# Nanobody design against a nuclear transport factor 2 family protein

The target is a nuclear transport factor 2 family protein from Novosphingobium.

Target sequence: MKGLPMRVSPWFGAVAAVAMATSALAQEDPKALFQSRYDTFRSAMAAQDQAAVSAIMAPGYTMTDIQGEVRDASAVAAMMQRMPGAMGRDAKTTVLEAAVTGDTAAVKQQLSAKATRPGPDGNEMTMEFEVTSNDTWVKNGDAWQLKATVQKEVIVKRDGEVFFKQSN

Starting nanobody, numbered sequentially along its chain: DVQLVESGGGLVQPGGSLRLSCAASESISSWLPAAWYRQGPGEQRELVAVIIFGVLKFYADSVKGRFTISRDNAKNMVYLLMSNLRPEDTAVYYCNRGGDGPWGQGTQVTVSS

Here is the predicted structure of the unmutated complex.
Amino acid sequence: MKGLPMRVSPWFGAVAAVAMATSALAQEDPKALFQSRYDTFRSAMAAQDQAAVSAIMAPGYTMTDIQGEVRDASAVAAMMQRMPGAMGRDAKTTVLEAAVTGDTAAVKQQLSAKATRPGPDGNEMTMEFEVTSNDTWVKNGDAWQLKATVQKEVIVKRDGEVFFKQSN
Amino acid sequence: DVQLVESGGGLVQPGGSLRLSCAASESISSWLPAAWYRQGPGEQRELVAVIIFGVLKFYADSVKGRFTISRDNAKNMVYLLMSNLRPEDTAVYYCNRGGDGPWGQGTQVTVSS
Repeated sequence: MKGLPMRVSPWFGAVAAVAMATSALAQEDPKALFQSRYDTFRSAMAAQDQAAVSAIMAPGYTMTDIQGEVRDASAVAAMMQRMPGAMGRDAKTTVLEAAVTGDTAAVKQQLSAKATRPGPDGNEMTMEFEVTSNDTWVKNGDAWQLKATVQKEVIVKRDGEVFFKQSN
Repeated sequence: DVQLVESGGGLVQPGGSLRLSCAASESISSWLPAAWYRQGPGEQRELVAVIIFGVLKFYADSVKGRFTISRDNAKNMVYLLMSNLRPEDTAVYYCNRGGDGPWGQGTQVTVSS
């Protein structure tokens, strides 16, 4: 991004007008910023793109699950590789809250995923996950990297009914 | 109807260990969750442990750190490894694919000094 000479004005005569208008009122929305980061992260995990996943995770990343177990990045990656492919591709992260303080961001996010399969009685069975977590992001140079995830609530539903729930 | 056979229960002293097994008449590879429940005398059946997709494990607070759920799709078995057993773990233990059934006869675990 180059705001100033206006490559743009760029070239710059007419297009320069665009750059000036965006600078005054276009403040980066933290939720939109991190929503984009999570979308990239989810896509990289679904594609099993290890290099892209590694680029988003900060050195020393940890995930603390709802039951207090702490896992490093390789353990999390191994868990995700064992998930059903459809579940991995259809998993979504939604940013609920985001606050930036200097080179650190606190982000509350919800991972959701859904899988439907034939049940034992011939009817379909649907499992749904909702995992709400508090994440810490750190800025390294110009890039935000995910440093920590702490799960705060896990809800698992079977056919729309709560099967398992734990909050911290 | 799915038939479920729980086994491996017994009488054990406090601090002891048991491994429970669950055999199903259908392939468990189609199960999204696999779960163990228990029911003490005069109590309601409660969830003890669940494994989802063979990966995600969750436990009741009363057993966390002492019990381990696992499943082996090739052997068509679900397991509950119980260690450091306490008298309050005394119950009939049941397995299923998660939810309110189906149920087998269960396997009795009795922990007494």

All structures and effects here come from comparing computed models, not from measurements.

## Glutamine in place of Gly54

In the binder's CDR2 loop, Gly54 hydrogen-bonds through its backbone to target Arg82. What does glutamine do here?

Predicted affinity stays about level, and the starting design remains the current lead. Gln54 makes the same bond, which needs no side chain.

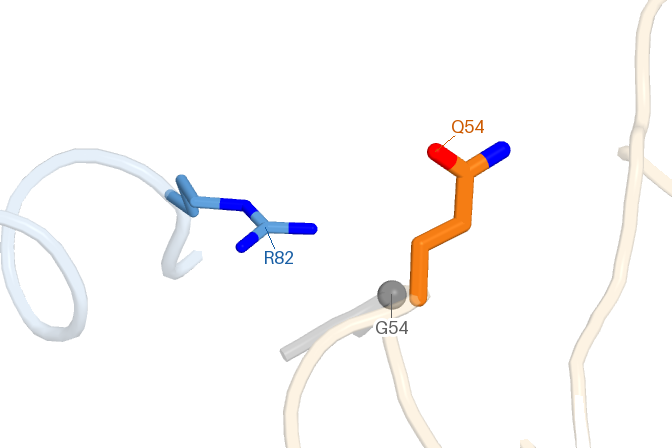
Glutamine (orange) in place of Gly54 (gray), with target Arg82 in blue. Here and below, any dashes link polar atoms that lie close in one sampled model; the text counts only contacts that most of the models share.

## Tyrosine in place of Phe58

Phe58 in CDR2 rests against target Ile66, Val154 and Phe164. What follows when its ring gains a hydroxyl?

Predicted affinity increases, making this the current lead. Tyr58 keeps target Ile66 and Phe164 and trades Val154 for Gln67, so it may suit a partly greasy, partly polar patch. Binder Glu26 also gains target Pro120, and binder Ala35 gains target Phe163.

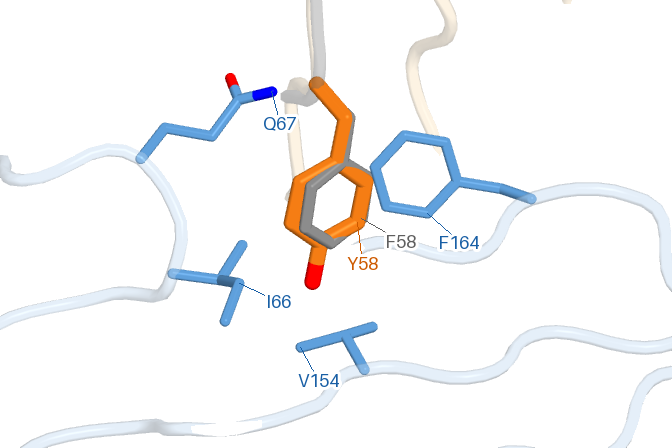
Tyrosine in place of Phe58, with target Ile66, Gln67, Val154 and Phe164.

## Glutamine in place of Gly54, again

Binder Gly54 now only grazes target Arg82. How does glutamine fare in this setting?

Predicted affinity hardly moves, so glycine stays. The backbone bond to Arg82 returns, while binder Ala35 loses target Phe163.

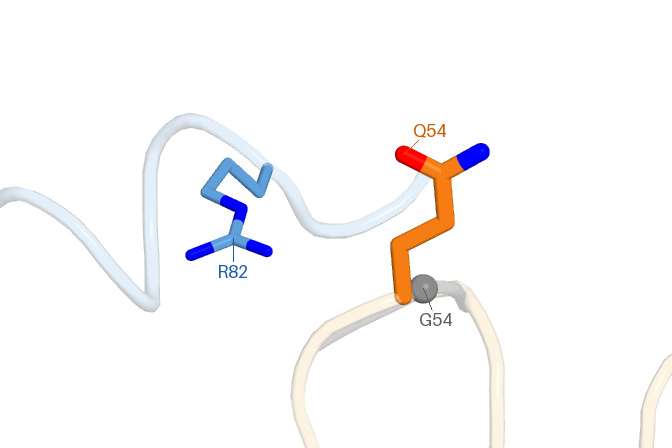
Glutamine in place of Gly54, beside target Arg82.

## Valine in place of Ala35

Ala35 in CDR1 touches target Phe163. Does a larger, branched side chain matter?

Predicted affinity is essentially unchanged, and alanine is kept. Val35 meets the same ring, and binder Tyr58 picks up target Val154 without evident benefit.

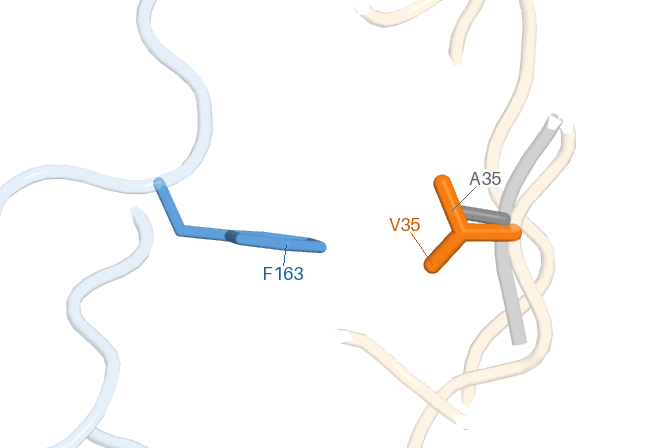
Valine in place of Ala35, beside target Phe163.

## Asparagine in place of Phe53

Phe53 in CDR2 nestles among target Pro84, Met87, Ala115 and Phe129. What happens with a small amide there?

Predicted affinity decreases, and the replacement is dropped. Asn53 reaches only target Met83 and Pro84, probably being too small and polar for this hydrophobic pocket. Among other changes, binder Lys64 loses its hydrogen bond to the backbone of target Gln67.

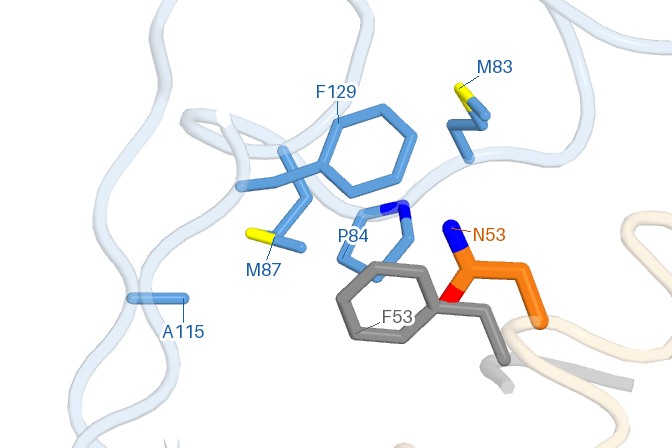
Asparagine in place of Phe53, with target Met83, Pro84, Met87, Ala115 and Phe129.

## Aspartate in place of Gly101

Gly101 in CDR3 brushes target Arg158. What does a negative charge bring?

This step increases predicted affinity and is carried forward. Asp101 only skims target Pro120, so its contacts do not explain the gain, though attraction to Arg158 may contribute. Packing changes elsewhere too: binder Pro33, Leu47 and Tyr58 gain target Met125, Phe163 and Val154, respectively, while binder Pro33 and Ala35 leave Phe163.

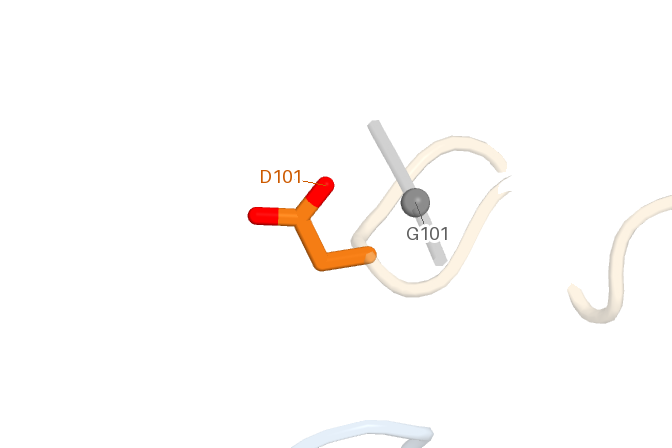
Aspartate in place of Gly101, with the old binder laid onto the new pose.

## Valine in place of Ala34

Ala34 in CDR1 has no stable contact with the target. What comes of valine here?

Predicted affinity increases, and Val34 joins the current lead. It scarcely reaches target Phe163, but the pose shifts. Binder Trp31 settles against target Pro84, Met87 and Ala115, while binder Leu32 leaves target Ala115, Arg117 and Met127. The benefit is probably indirect, with valine repositioning the loop so that tryptophan covers hydrophobic surface.

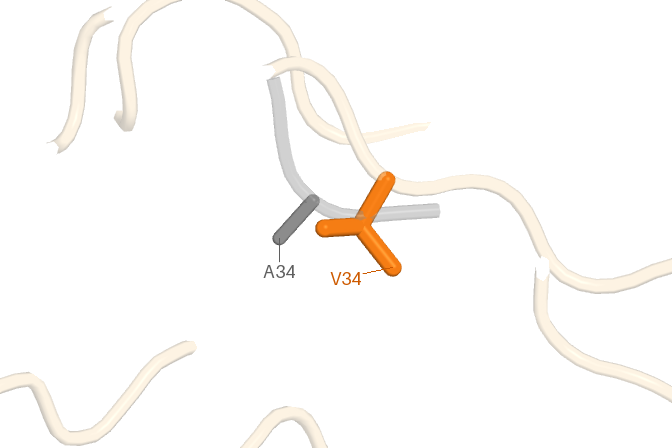
Valine in place of Ala34, with no target residue near enough to draw.

## Leucine in place of Tyr58

Binder Tyr58 now lies against target Ile66, Gln67, Val154 and Phe164. How does a nonaromatic hydrophobe compare?

Predicted affinity decreases sharply, so tyrosine stays. Leu58 holds only Phe164, suggesting that spanning this patch takes a broad ring. The current lead's salt bridge between binder Asp101 and target Arg158 also disappears.

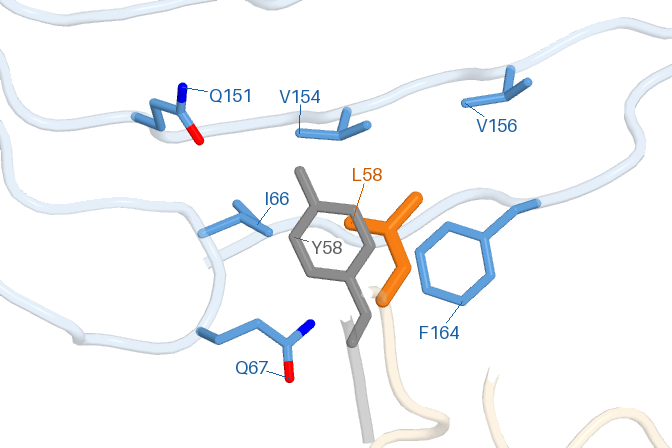
Leucine in place of Tyr58, with target Ile66, Gln67, Gln151, Val154, Val156 and Phe164.

## Histidine in place of Gly54

Binder Gly54 lies just within reach of target Arg82. Does an imidazole ring make a difference?

Predicted affinity holds steady, and histidine is not adopted. Its contact with Arg82 is equally faint. As with glutamine, the side chain seems to find little to grip.

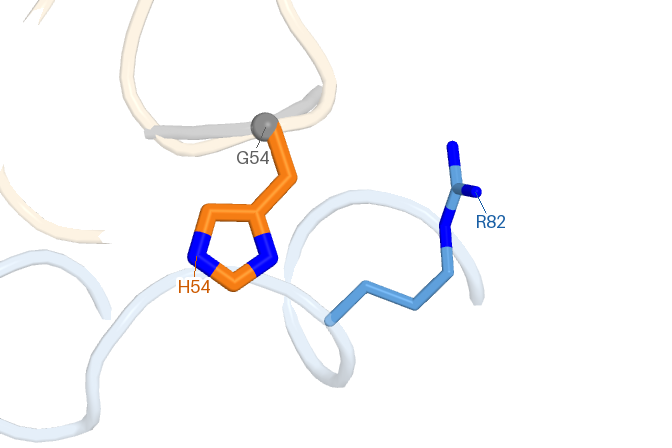
Histidine in place of Gly54, beside target Arg82.

## Glycine in place of Ser30

Ser30 in CDR1 lightly touches target Pro84. What if its side chain is removed?

The step leaves predicted affinity much the same, and serine remains. Gly30 has no lasting target contact, suggesting that this position contributes little.

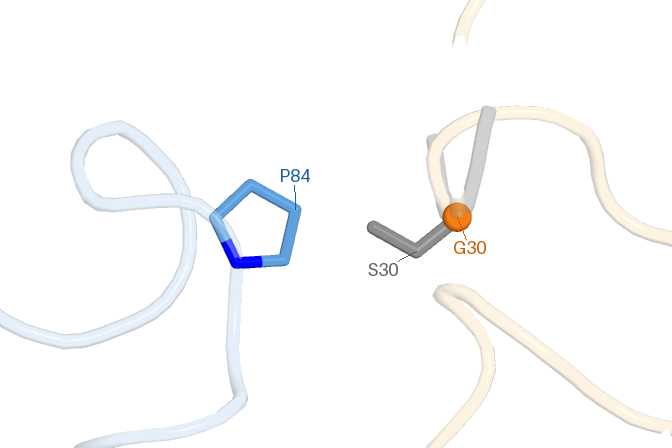
Glycine in place of Ser30, near target Pro84.

## Valine in place of Ala35, again

Binder Ala35, now next to Val34, rests on target Phe163. What does valine do this time?

Predicted affinity decreases, and alanine is retained. Val35 still meets Phe163, but binder Leu47 and Val55 lose target Phe164 and Met79, respectively. The salt bridge to target Arg158 passes from binder Asp101 to Asp100. Bulk that was tolerated earlier may fit less easily in the shifted pose.

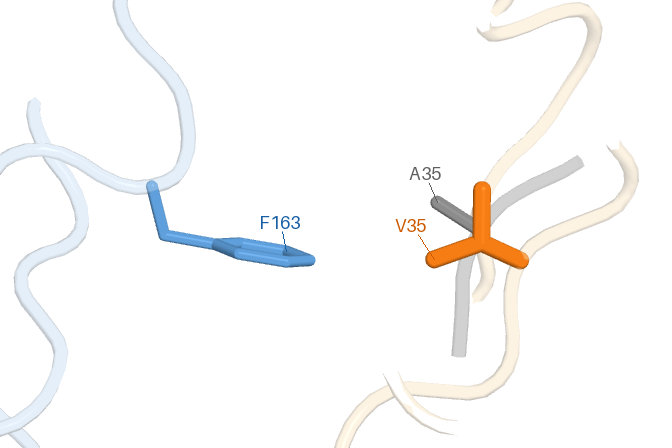
Valine in place of Ala35, with target Phe163.

## Valine in place of Pro33

Pro33 in CDR1 sits against target Met127 and Phe163. How does the design respond to valine?

Predicted affinity decreases, so proline stays. Val33 keeps those partners, but the pose shifts: binder Trp31 leaves target Pro84, Met87 and Ala115, and binder Leu32 regains its earlier contacts. This reverses the rearrangement seen with Val34, suggesting that proline's rigidity helps position the tryptophan.

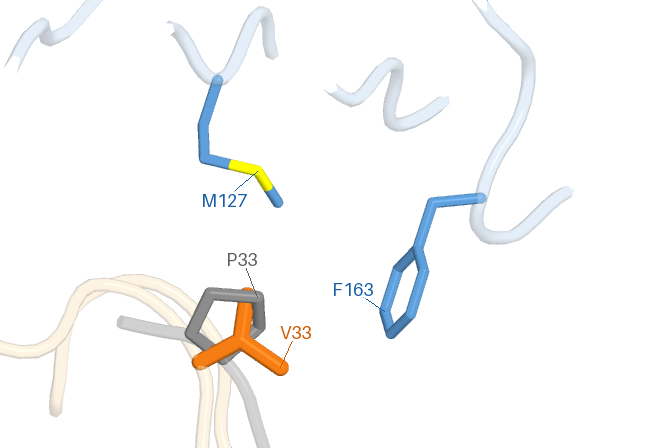
Valine in place of Pro33, with target Met127 and Phe163.

## Aspartate in place of Tyr59

Tyr59 in CDR2 makes a backbone hydrogen bond to target Gln67. What is the effect of a short, acidic side chain?

The replacement decreases predicted affinity and is set aside. Asp59 keeps the bond, and binder Leu56 gains target Met79, so the contacts leave the decline unexplained.

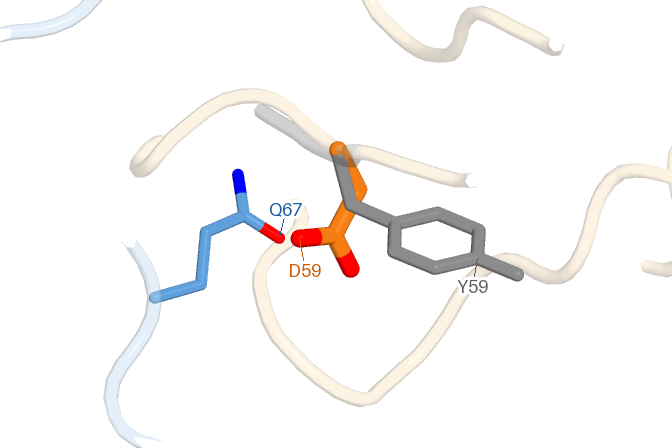
Aspartate in place of Tyr59, beside target Gln67.

## Aspartate in place of Tyr58

Binder Tyr58 spans target Ile66, Gln67, Val154 and Phe164. How does this patch receive a carboxylate?

A large decrease in predicted affinity follows, and the current lead stands. The binder adopts a different pose, with Asp58 touching only Phe164. Losing the ring and placing charge beside hydrophobic residues are both likely costs.

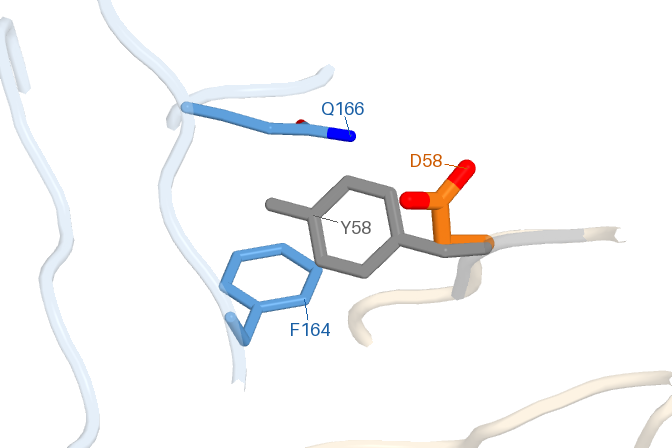
Aspartate in place of Tyr58, with target Phe164 and Gln166 and the old binder laid onto the new pose.

## Phenylalanine in place of Tyr59

Binder Tyr59 holds target Gln67 through its backbone. Does removing its hydroxyl matter?

Predicted affinity is about the same, and tyrosine is kept. Phe59 preserves the bond. Set beside the aspartate result, this suggests that the ring matters, perhaps by supporting the binder's own structure.

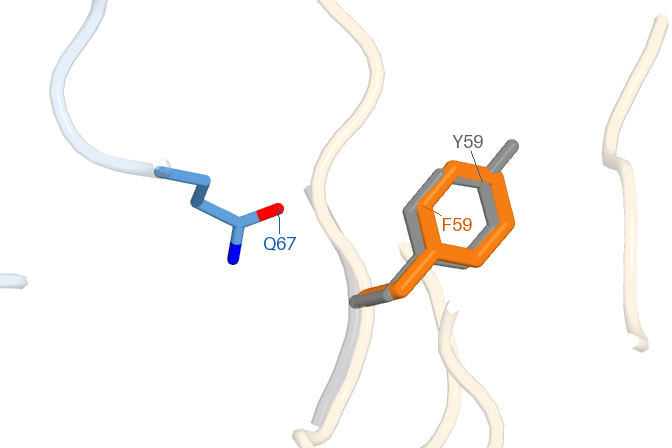
Phenylalanine in place of Tyr59, beside target Gln67.

## Glutamine in place of Arg97

Arg97 in CDR3 leans on target Pro120 and makes a backbone hydrogen bond to target Arg158. What does a neutral side chain change?

Predicted affinity shows no clear change, so arginine remains. Gln97 loses Pro120 but keeps the bond, and binder Asp1 gains a backbone hydrogen bond to target Asp121. The positive charge appears dispensable.

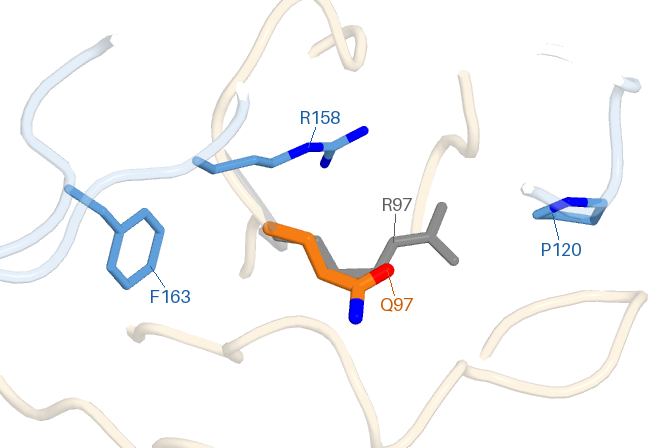
Glutamine in place of Arg97, with target Pro120, Arg158 and Phe163.

## Methionine in place of Leu56

Leu56 in CDR2 makes glancing contact with target Met79. What does a longer, more flexible chain do?

Predicted affinity stays level, and leucine is retained. Met56 only brushes target Met83 and Val154, apparently exchanging one marginal fit for another.

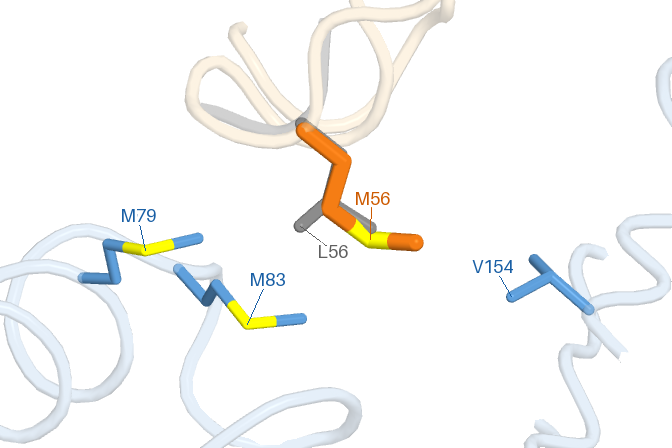
Methionine in place of Leu56, with target Met79, Met83 and Val154.

## Glutamine in place of Tyr58

Binder Tyr58 covers target Ile66, Gln67, Val154 and Phe164. How does an uncharged polar side chain fare?

Predicted affinity decreases steeply, and the replacement is discarded. The modelled pose is too uncertain for contacts to be read, but the outcome fits the preference for a ring suggested by leucine and aspartate.

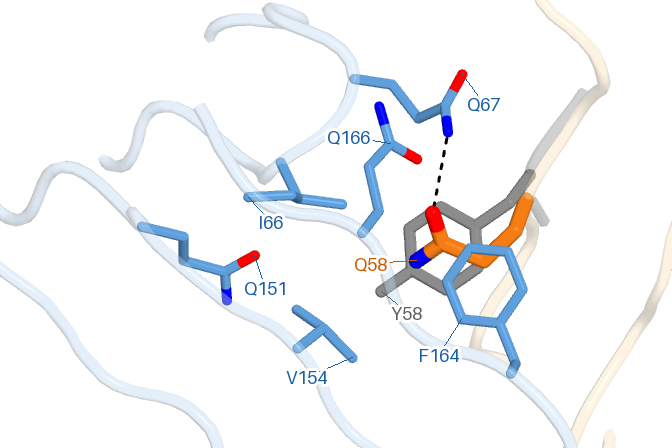
Glutamine in place of Tyr58, with target Ile66, Gln67, Gln151, Val154, Phe164 and Gln166.

## The final design

The best design overall carries tyrosine in place of Phe58, aspartate in place of Gly101 and valine in place of Ala34. Its predicted affinity is far above that of the start, and its interface is modelled with confidence.

Final sequence: DVQLVESGGGLVQPGGSLRLSCAASESISSWLPVAWYRQGPGEQRELVAVIIFGVLKYYADSVKGRFTISRDNAKNMVYLLMSNLRPEDTAVYYCNRGGDDPWGQGTQVTVSS

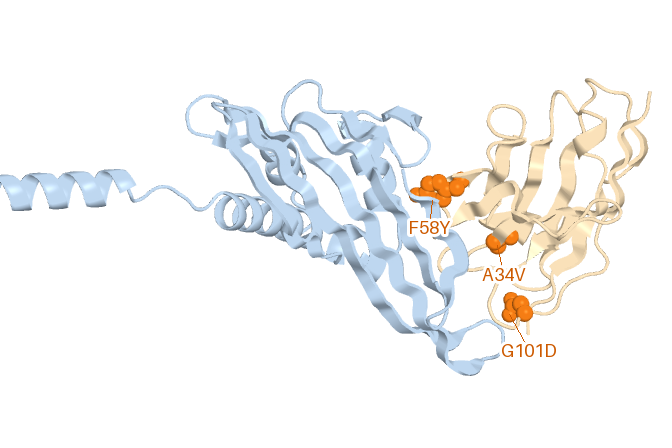
The final complex, with the target pale blue, the binder pale orange and the changed side chains of Val34, Tyr58 and Asp101 as orange spheres.

## What this target wants from a binder

The predictions favor aromatic side chains on the target's hydrophobic patches. Binder position 58 does best with tyrosine, against target Ile66, Gln67, Val154 and Phe164. Binder Phe53 and Trp31 share the surface around target Pro84, Met87 and Met127, with binder Pro33 and Val34 apparently holding the tryptophan in place.

Around this core, the models favor aspartate at binder position 101, which ends up paired with target Arg158, and an aromatic residue at binder position 59. Backbone hydrogen bonds to target Gln67 and Arg158 complete the fit. The replacements tried at binder positions 30, 54, 56 and 97 make little predicted difference.

The predictions argue against giving up the binder's aromatic rings at 53, 58 or 59, most strongly at 58. They also disfavor valine in place of Pro33, and extra bulk at Ala35 in the final pose.